# Fitting a two-helix minibinder to an HD domain protein

The target was an HD domain-containing protein from Oscillospiraceae, possibly one domain of it: MKDELLQLFPEIGLIGNAALQKNVIDTYIAALEQGNWKVKELCELPFTLDFPEFIFSYADHVHGVTQISAEAAKAFNRTYASNKKYQVNVDLTIAGALLHDVGKLLEYERSENGYFRKTAYGKALRHPVSGAILAHACGCPQELCHIIAVHAAEGDCSIRSPEAIIVNKADFINFDIINSLRGSDT

The starting binder had 70 residues: GDDDDDDYDDEYTELQKELRKAIKEIYKKYKKAREEAKKNGEDTKEAEEEYLEKFMEALKEHAEKVKAAL

Predicted starting complex, target first:
């Protein structure tokens, strides 16, 4: 399972902090086991149930958000390198982006017909909340759990850490571009 | 975000409103504690740690209420 996760998400290897890297792996293993998912099924699960058609997988979405988040964090740090107060934690940003949607593994199911749907529980408890709780139970530091919890609308009423801001914006950049392009007739 | 689907029952909508209200109150307390630390020439680390702790407590409390409603 661990080796399959590292093959699916090579971005885990970009996390230099060994404790954070372990936290990401352990949290995904827990989510896959609790949700009864095989690693390869993350390439079949749609990234959102909001669209009636399959466009991209859960794994595709996590790649996109993680790649944009990592590059944004690095670019910010390069631009403002002259003042160390104005730096963001790249490892924490990557870890948060990798885990931001992990709660979907607790709330979605594959029906007997092969379609994906939310369970009644999944409809009632949104993935930023369930994902943050799972990550905390797996020993993730509260700063990492915060990124997960506030990456979507649940965070609009609260402060976002710098790393949480990056993940939130990267998530919506990916979603909004895909949504814009799917509406095109070309 | 990435999932704007609002297809759950009104009872779960009320629990979600309660969570948002609790988060707003935790945020207000954090802002006040942060400003007091700044006025006293103190760093804001303790206020931030309390915010994160209370935020996680609110999430866990919400999840328990959701489980009980099912």
């Amino acid at each position: 399972m661990k080796d399959e996760l590292l093959q699916l998400f090579p971005e885990i290897g970009l996390i230099g902090n060994a404790a954070l890297q372990k936290n990401v792996i352990d949290t995904y293993i827990a989510a896959l086991e609790q949700g009864n998912w095989k690693v390869k099924e993350l390439c079949e699960l749609p990234f959102t149930l909001d669209f009636p058609e399959f466009i991209f997988s859960y794994a595709d979405h996590v790649h996109g958000v993680t790649q944009i988040s990592a590059e944004a964090a690095k670019a910010f740090n390069r631009t403002y390198a002259s003042n160390k107060k104005y730096q963001v934690n790249v490892d924490l940003t990557i870890a948060g982006a990798l885990l931001h949607d992990v709660g979907k593994l607790l709330e979605y199911e594959r029906s007997e017909n092969g379609y994906f749907r939310k369970t009644a529980y999944g409809k009632a408890l949104r993935h930023p909340v369930s994902g943050a709780i799972l990550a905390h139970a797996c020993g993730c530091p509260q700063e990492l759990c915060h990124i997960i919890a506030v990456h979507a609308a649940e965070g609009d009423c609260s402060i976002r850490s710098p790393e949480a801001i990056i993940v939130n914006k990267a998530d919506f950049i990916n979603f909004d571009i895909i949504n814009s392009l799917r509406g095109s007739d070309t | 975000g990435d999932d704007d689907d609002d297809d759950y029952d009104d009872e779960y909508t009320e629990l979600q409103k309660e969570l948002r209200k609790a988060i707003k109150e935790i945020y207000k307390k954090y802002k006040k504690a942060r400003e007091e630390a700044k006025k006293n020439g103190e760093d804001t680390k303790e206020a931030e740690e309390e915010y994160l702790e209370k935020f996680m407590e609110a999430l866990k409390e919400h999840a328990e209420k959701v489980k009980a409603a099912l």

The site was mostly helical. Hydrophobic target residues, including Leu125, Val129, Ile133, Ala149 and Val150, lay alongside polar Gln142, His136 and His146, with Ile159 on a nearby loop. The binder's second helix covered much of this surface, its first helix reached Ala124 and the Ile159 loop, and an acidic N-terminal tail preceded both.

All structures and outcomes here were computed, and none was checked in the laboratory. Each design was built on, and compared with, the best one so far, called the working design.

## The second helix and the tail

The first design, p.Asp3Lys + p.Leu19Asn + p.Leu59Ile, was predicted to weaken binding. Binder Leu59 had lain against target Val129 and Ile133, but isoleucine, which branches closer to the backbone, kept only Ile133. In the first helix, Asn19 gave up leucine's faint touch on Val129, while tail position 3 stayed unengaged. Poorer coverage of Val129 was a plausible cause, though no edit was isolated.

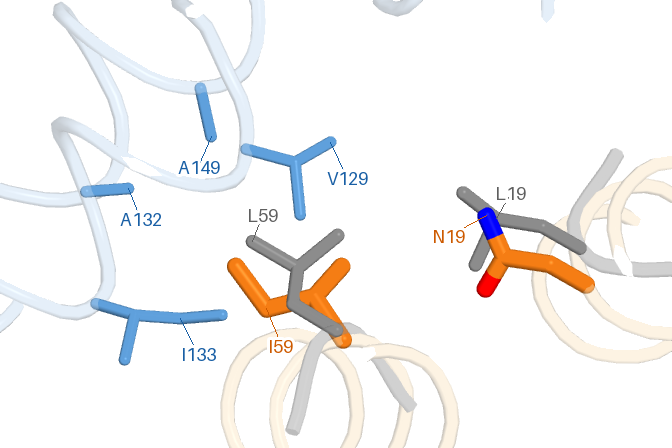
The p.Leu59Ile and p.Leu19Asn edits near target Val129, Ala132, Ile133 and Ala149, with old side chains in gray, new ones in orange and target residues in blue. Only one of the repeated predictions is pictured each time, with dashes for its possible hydrogen bonds; a bond that most other predictions lack is treated as absent in the text.

With p.Asp4Lys + p.Tyr51Gln + p.Lys60His, predicted binding weakened sharply. Binder Tyr51, in the second helix, had rested on target Ile159, whereas glutamine only grazed Ser158. His60 preserved lysine's hydrogen bond to target His136 and reached Ile133, and the tail's Lys4 merely brushed target Asp50 and Arg126. Losing the hold on Ile159 may have mattered, but the edits could not be separated.

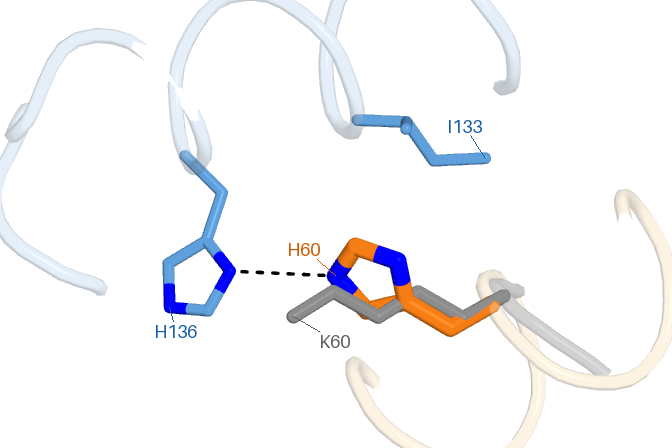
The p.Lys60His edit beside target Ile133 and His136.

The combination p.Asp2Trp + p.Asp3Asn + p.Tyr51Arg left predicted binding essentially unchanged. In the previously unattached tail, Trp2 settled against target His61 and Phe175, and Asn3 skimmed Asp50 and Arg126. Binder Arg51 replaced tyrosine's packing on Ile159 with a hydrogen bond to that residue's backbone. The new contacts brought no net benefit, and the starting sequence remained the working design.

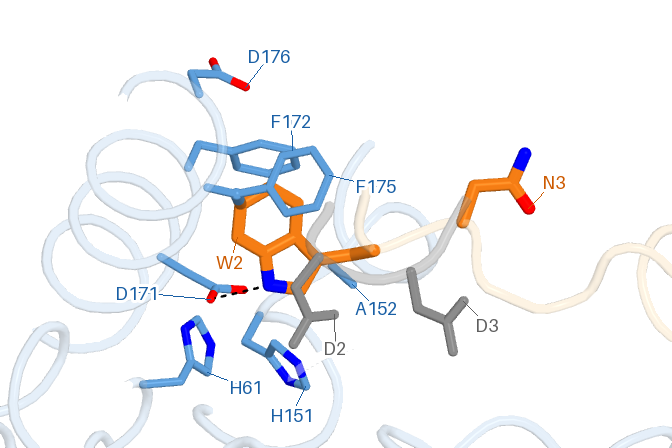
The p.Asp2Trp and p.Asp3Asn edits with target His61, His151, Ala152, Asp171, Phe172, Phe175 and Asp176.

On its own, p.Ala63Pro was predicted to weaken binding severely. Binder Ala63 had sat against target Leu125, and with proline the model could no longer place the binder reliably. Proline lacks the backbone hydrogen that a helix needs, so it probably distorted the second helix.

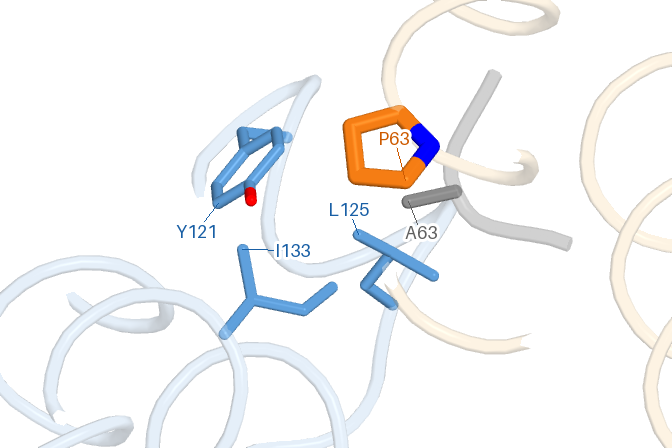
The p.Ala63Pro edit near target Tyr121, Leu125 and Ile133.

Removing a hydroxyl group with p.Tyr8Phe made little difference to predicted binding. The tail's Tyr8 had leaned on target Lys123, while phenylalanine found no lasting partner, and binder Asp4 moved near target Lys118 and Glu107. The tail seemed able to trade contacts at little cost. The edit was not kept.

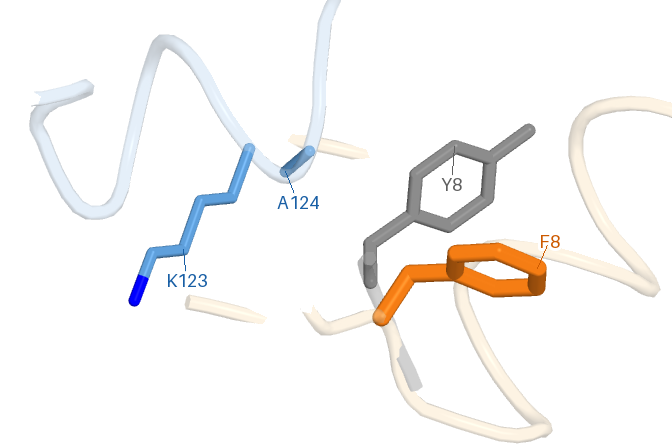
The p.Tyr8Phe edit beside target Lys123 and Ala124.

## Around His136, Gln142 and the hydrophobic patch

The single edit p.Lys60Tyr was predicted to strengthen binding. Like lysine, the binder's tyrosine packed against target His136 and hydrogen-bonded to it, but it also covered Ile133. Binder Met56 additionally reached target Cys145. A broad ring with a polar tip probably suited this boundary between greasy and polar surface. Histidine had made similar contacts in a design that fared badly, though alongside other edits. The Tyr60 variant became the working design.

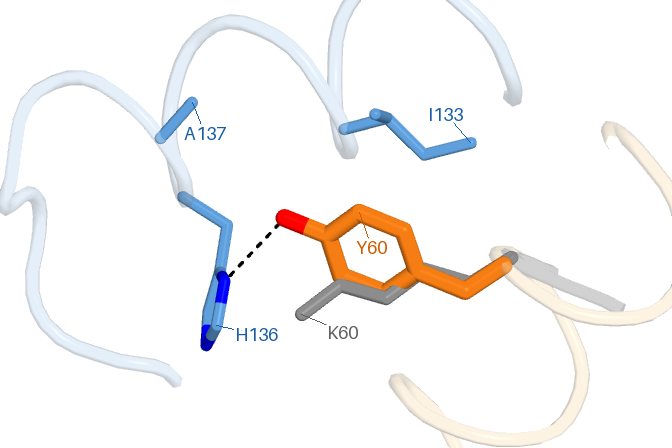
The p.Lys60Tyr edit with target Ile133, His136 and Ala137.

Predicted binding weakened with p.Tyr12Trp + p.Gln16Met + p.Leu52Ala. The first-helix edits preserved their contacts, with Trp12 on target Ala124 and Met16 just reaching Arg126. Binder Leu52, however, had spanned target Gln142, Glu143 and His146, and alanine reached only Gln142. Binder Tyr51 also slipped off His146, and Met56 off Cys145. The shortened side chain was the likeliest cause, although it was not tried alone.

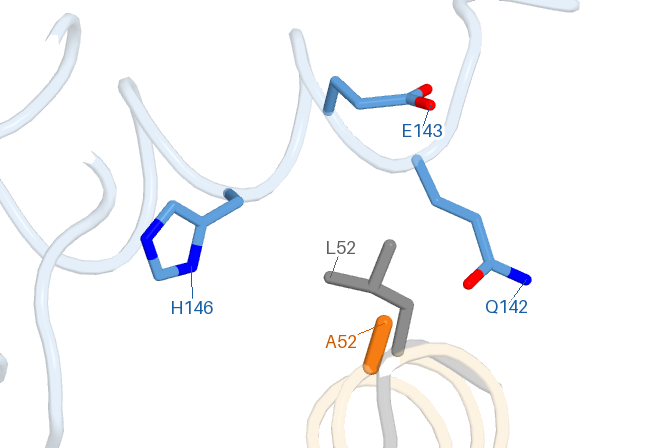
The p.Leu52Ala edit facing target Gln142, Glu143 and His146.

Next, p.Tyr12Ala + p.Leu59Glu + p.Leu70Val was predicted to weaken binding drastically, and no trustworthy bound arrangement emerged. The original side chains had met target Ala124, the Val129 and Ile133 patch, and Tyr121, respectively. Forcing a charged glutamate against that hydrophobic patch would be costly, but trimming the other positions could also have contributed.

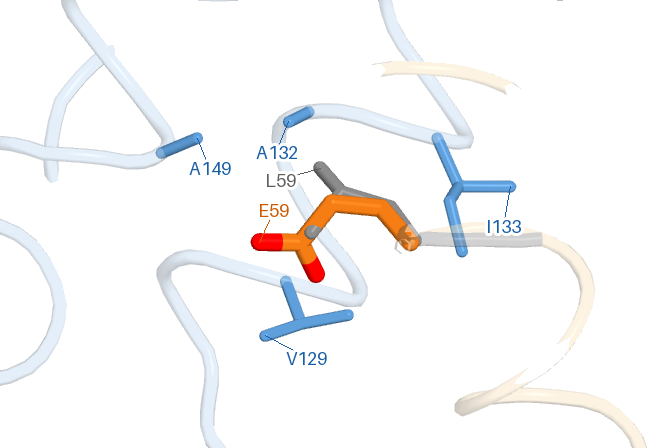
The p.Leu59Glu edit, laid onto the earlier design's pose, with target Val129, Ala132, Ile133 and Ala149.

The conservative edit p.Met56Leu was predicted to weaken binding. In the second helix, methionine had touched both target His136 and Cys145, while leucine retained only His136. The Cys145 contact came and went among designs without tracking their outcomes, so it was an incomplete explanation. Methionine's flexible, unbranched chain may simply have fitted better.

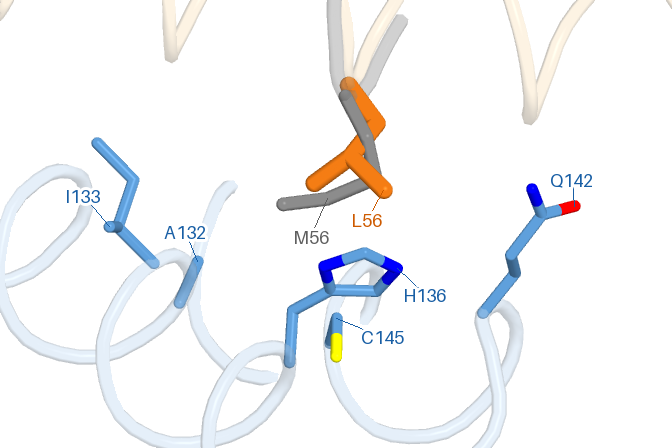
The p.Met56Leu edit amid target Ala132, Ile133, His136, Gln142 and Cys145.

For p.Glu53Thr, the prediction was no appreciable change in binding. Binder Glu53 had only grazed target Gln142, whereas threonine hydrogen-bonded to it, and binder Met56 lost Cys145. A surface hydrogen bond competes with water, which may explain the lack of gain. The working design kept Glu53.

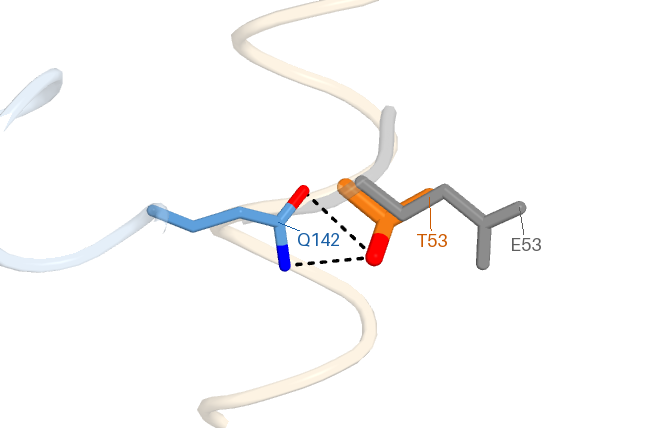
The p.Glu53Thr edit next to target Gln142.

Enlarging the neighboring residue with p.Leu52Phe weakened predicted binding. The ring kept target Gln142 and His146 but lost leucine's contact with Glu143, and binder Tyr51 again came off His146. Together with the alanine design, this suggested that position 52 needed leucine's size and shape.

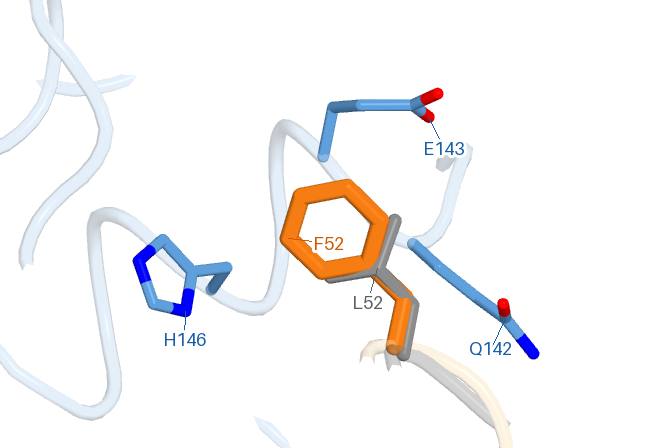
The p.Leu52Phe edit against target Gln142, Glu143 and His146.

## The Tyr121 edge, the first helix and the tail

Together, p.Tyr27Lys + p.Glu53Thr + p.Ala63Glu were predicted to strengthen binding. In the first helix, Lys27 rested on target Ile159 as tyrosine had, presumably through its hydrocarbon stem. Thr53 again bonded to target Gln142. Binder Glu63 kept alanine's contact with target Leu125, extended to Ile133 and hydrogen-bonded to Tyr121. Binder Tyr51 also gained a bond to the Ile159 backbone, while Met56 left Cys145.

Thr53 had been neutral alone, which pointed toward the other edits or the combination, without singling one out. All three were carried into the working design.

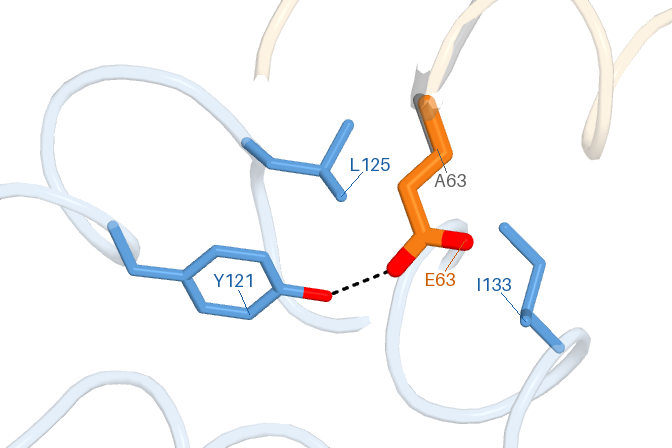
The p.Ala63Glu edit with target Tyr121, Leu125 and Ile133.

Predicted binding held steady with p.Tyr12Phe. Either ring lay on target Ala124, suggesting that the hydroxyl was dispensable. Elsewhere, binder Phe55 shifted from target Ala149 to Ser158, and the tail's Asp2 lost its salt bridge to target Lys104. Tyr12 was retained.

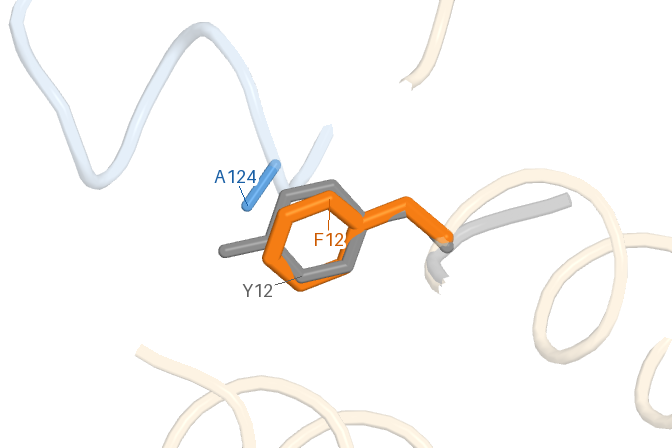
The p.Tyr12Phe edit beside target Ala124.

Stripping charge from the tail with p.Asp2Ser + p.Asp3Leu + p.Asp4Thr had no clear effect on predicted binding. Binder Asp2 had paired with target Lys104 but sat near Asp101, and binder Asp3 had been close to target Asp50. Ser2 now made only glancing contacts, Leu3 met target Ala153, and Thr4 lost aspartate's faint touches. Lost attraction and relieved repulsion may have canceled, and the edits were not adopted.

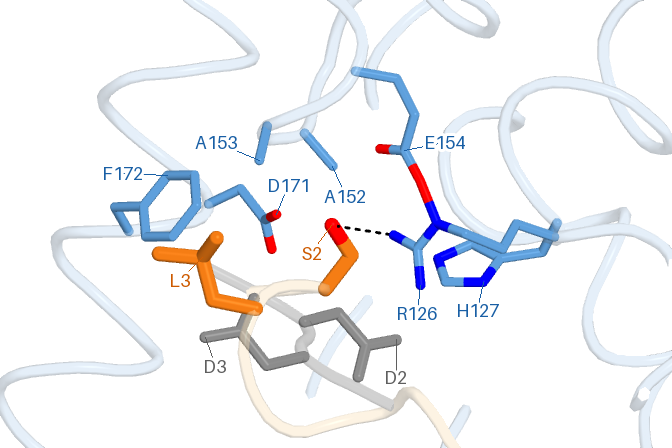
The p.Asp2Ser and p.Asp3Leu edits with target Arg126, His127, Ala152, Ala153, Glu154, Asp171 and Phe172.

The design p.Glu11Ile + p.Gln16Tyr + p.Glu63Leu was predicted to bind about as well as the working design, which stayed in place. In the first helix, position 11 remained unengaged, while Tyr16 found a new contact with target Glu154. Binder Leu63 packed on target Tyr121 and Ile133, giving up glutamate's hydrogen bond and its Leu125 contact. That bond appeared replaceable, at least in this combination.

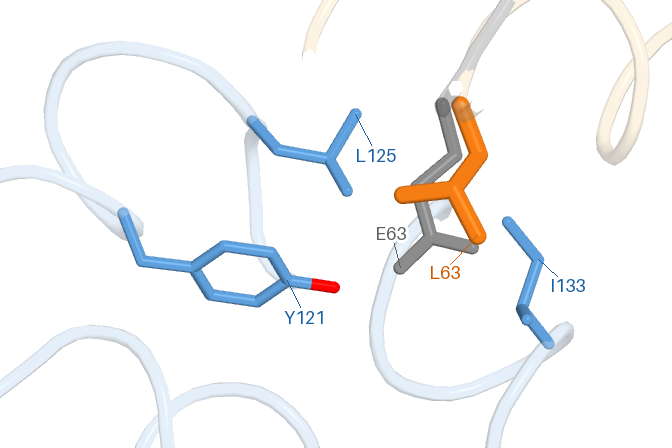
The p.Glu63Leu edit near target Tyr121, Leu125 and Ile133.

With p.Asp4Thr + p.Tyr51Phe + p.Glu63Leu, predicted binding again barely moved, and nothing was carried forward. Binder Thr4 made a backbone hydrogen bond to target Asp50, which aspartate had only brushed. Phe51 lost tyrosine's hydrogen bonds to target His146 and Ile159 but packed against both, and Leu63 kept only Ile133. Packing and new tail contacts may have offset the missing bonds.

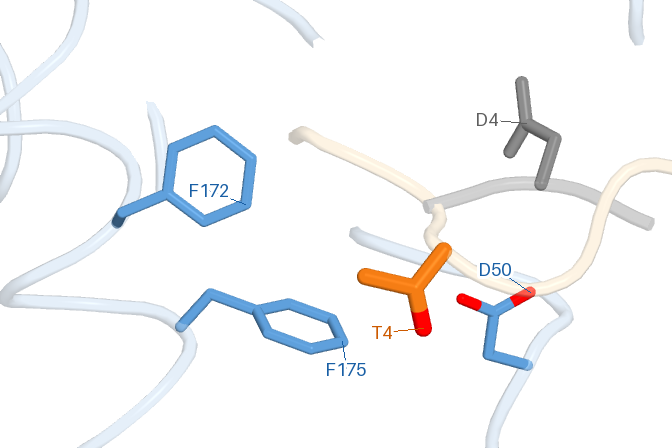
The p.Asp4Thr edit with target Asp50, Phe172 and Phe175, the old binder laid onto the new pose.

## The interface as a whole

The best design carried p.Tyr27Lys + p.Glu53Thr + p.Lys60Tyr + p.Ala63Glu. It had a confidently modelled interface and was predicted to bind far more strongly than the start: GDDDDDDYDDEYTELQKELRKAIKEIKKKYKKAREEAKKNGEDTKEAEEEYLTKFMEALYEHEEKVKAAL

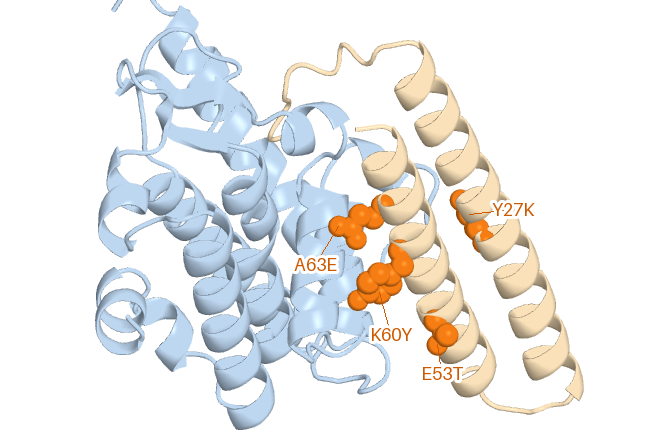
The whole final complex, with the target in pale blue, the binder in pale orange and side chains that differ from the start as orange spheres.

The predictions favored an intact second helix with closely fitted side chains: Leu52 across target Gln142, Glu143 and His146, Met56 against His136, and Leu59 on Val129 and Ile133. Phe55, never varied, covered target Ala149 and Val150. Tyr60, bridging target Ile133 and His136, was the only edit that helped in isolation.

Around that core, the predictions accommodated tyrosine, phenylalanine or arginine at binder position 51, each engaging target Ile159, and tyrosine or phenylalanine at position 12. They favored Lys27, Thr53 and Glu63 as a set, with leucine also tolerated at 63. Remodelling the tail brought no net gain.

They argued against proline at binder position 63, phenylalanine at 52 and leucine at 56. Less certainly, because those edits came in groups, they disfavored glutamate or isoleucine at 59, alanine at 52 and glutamine at 51.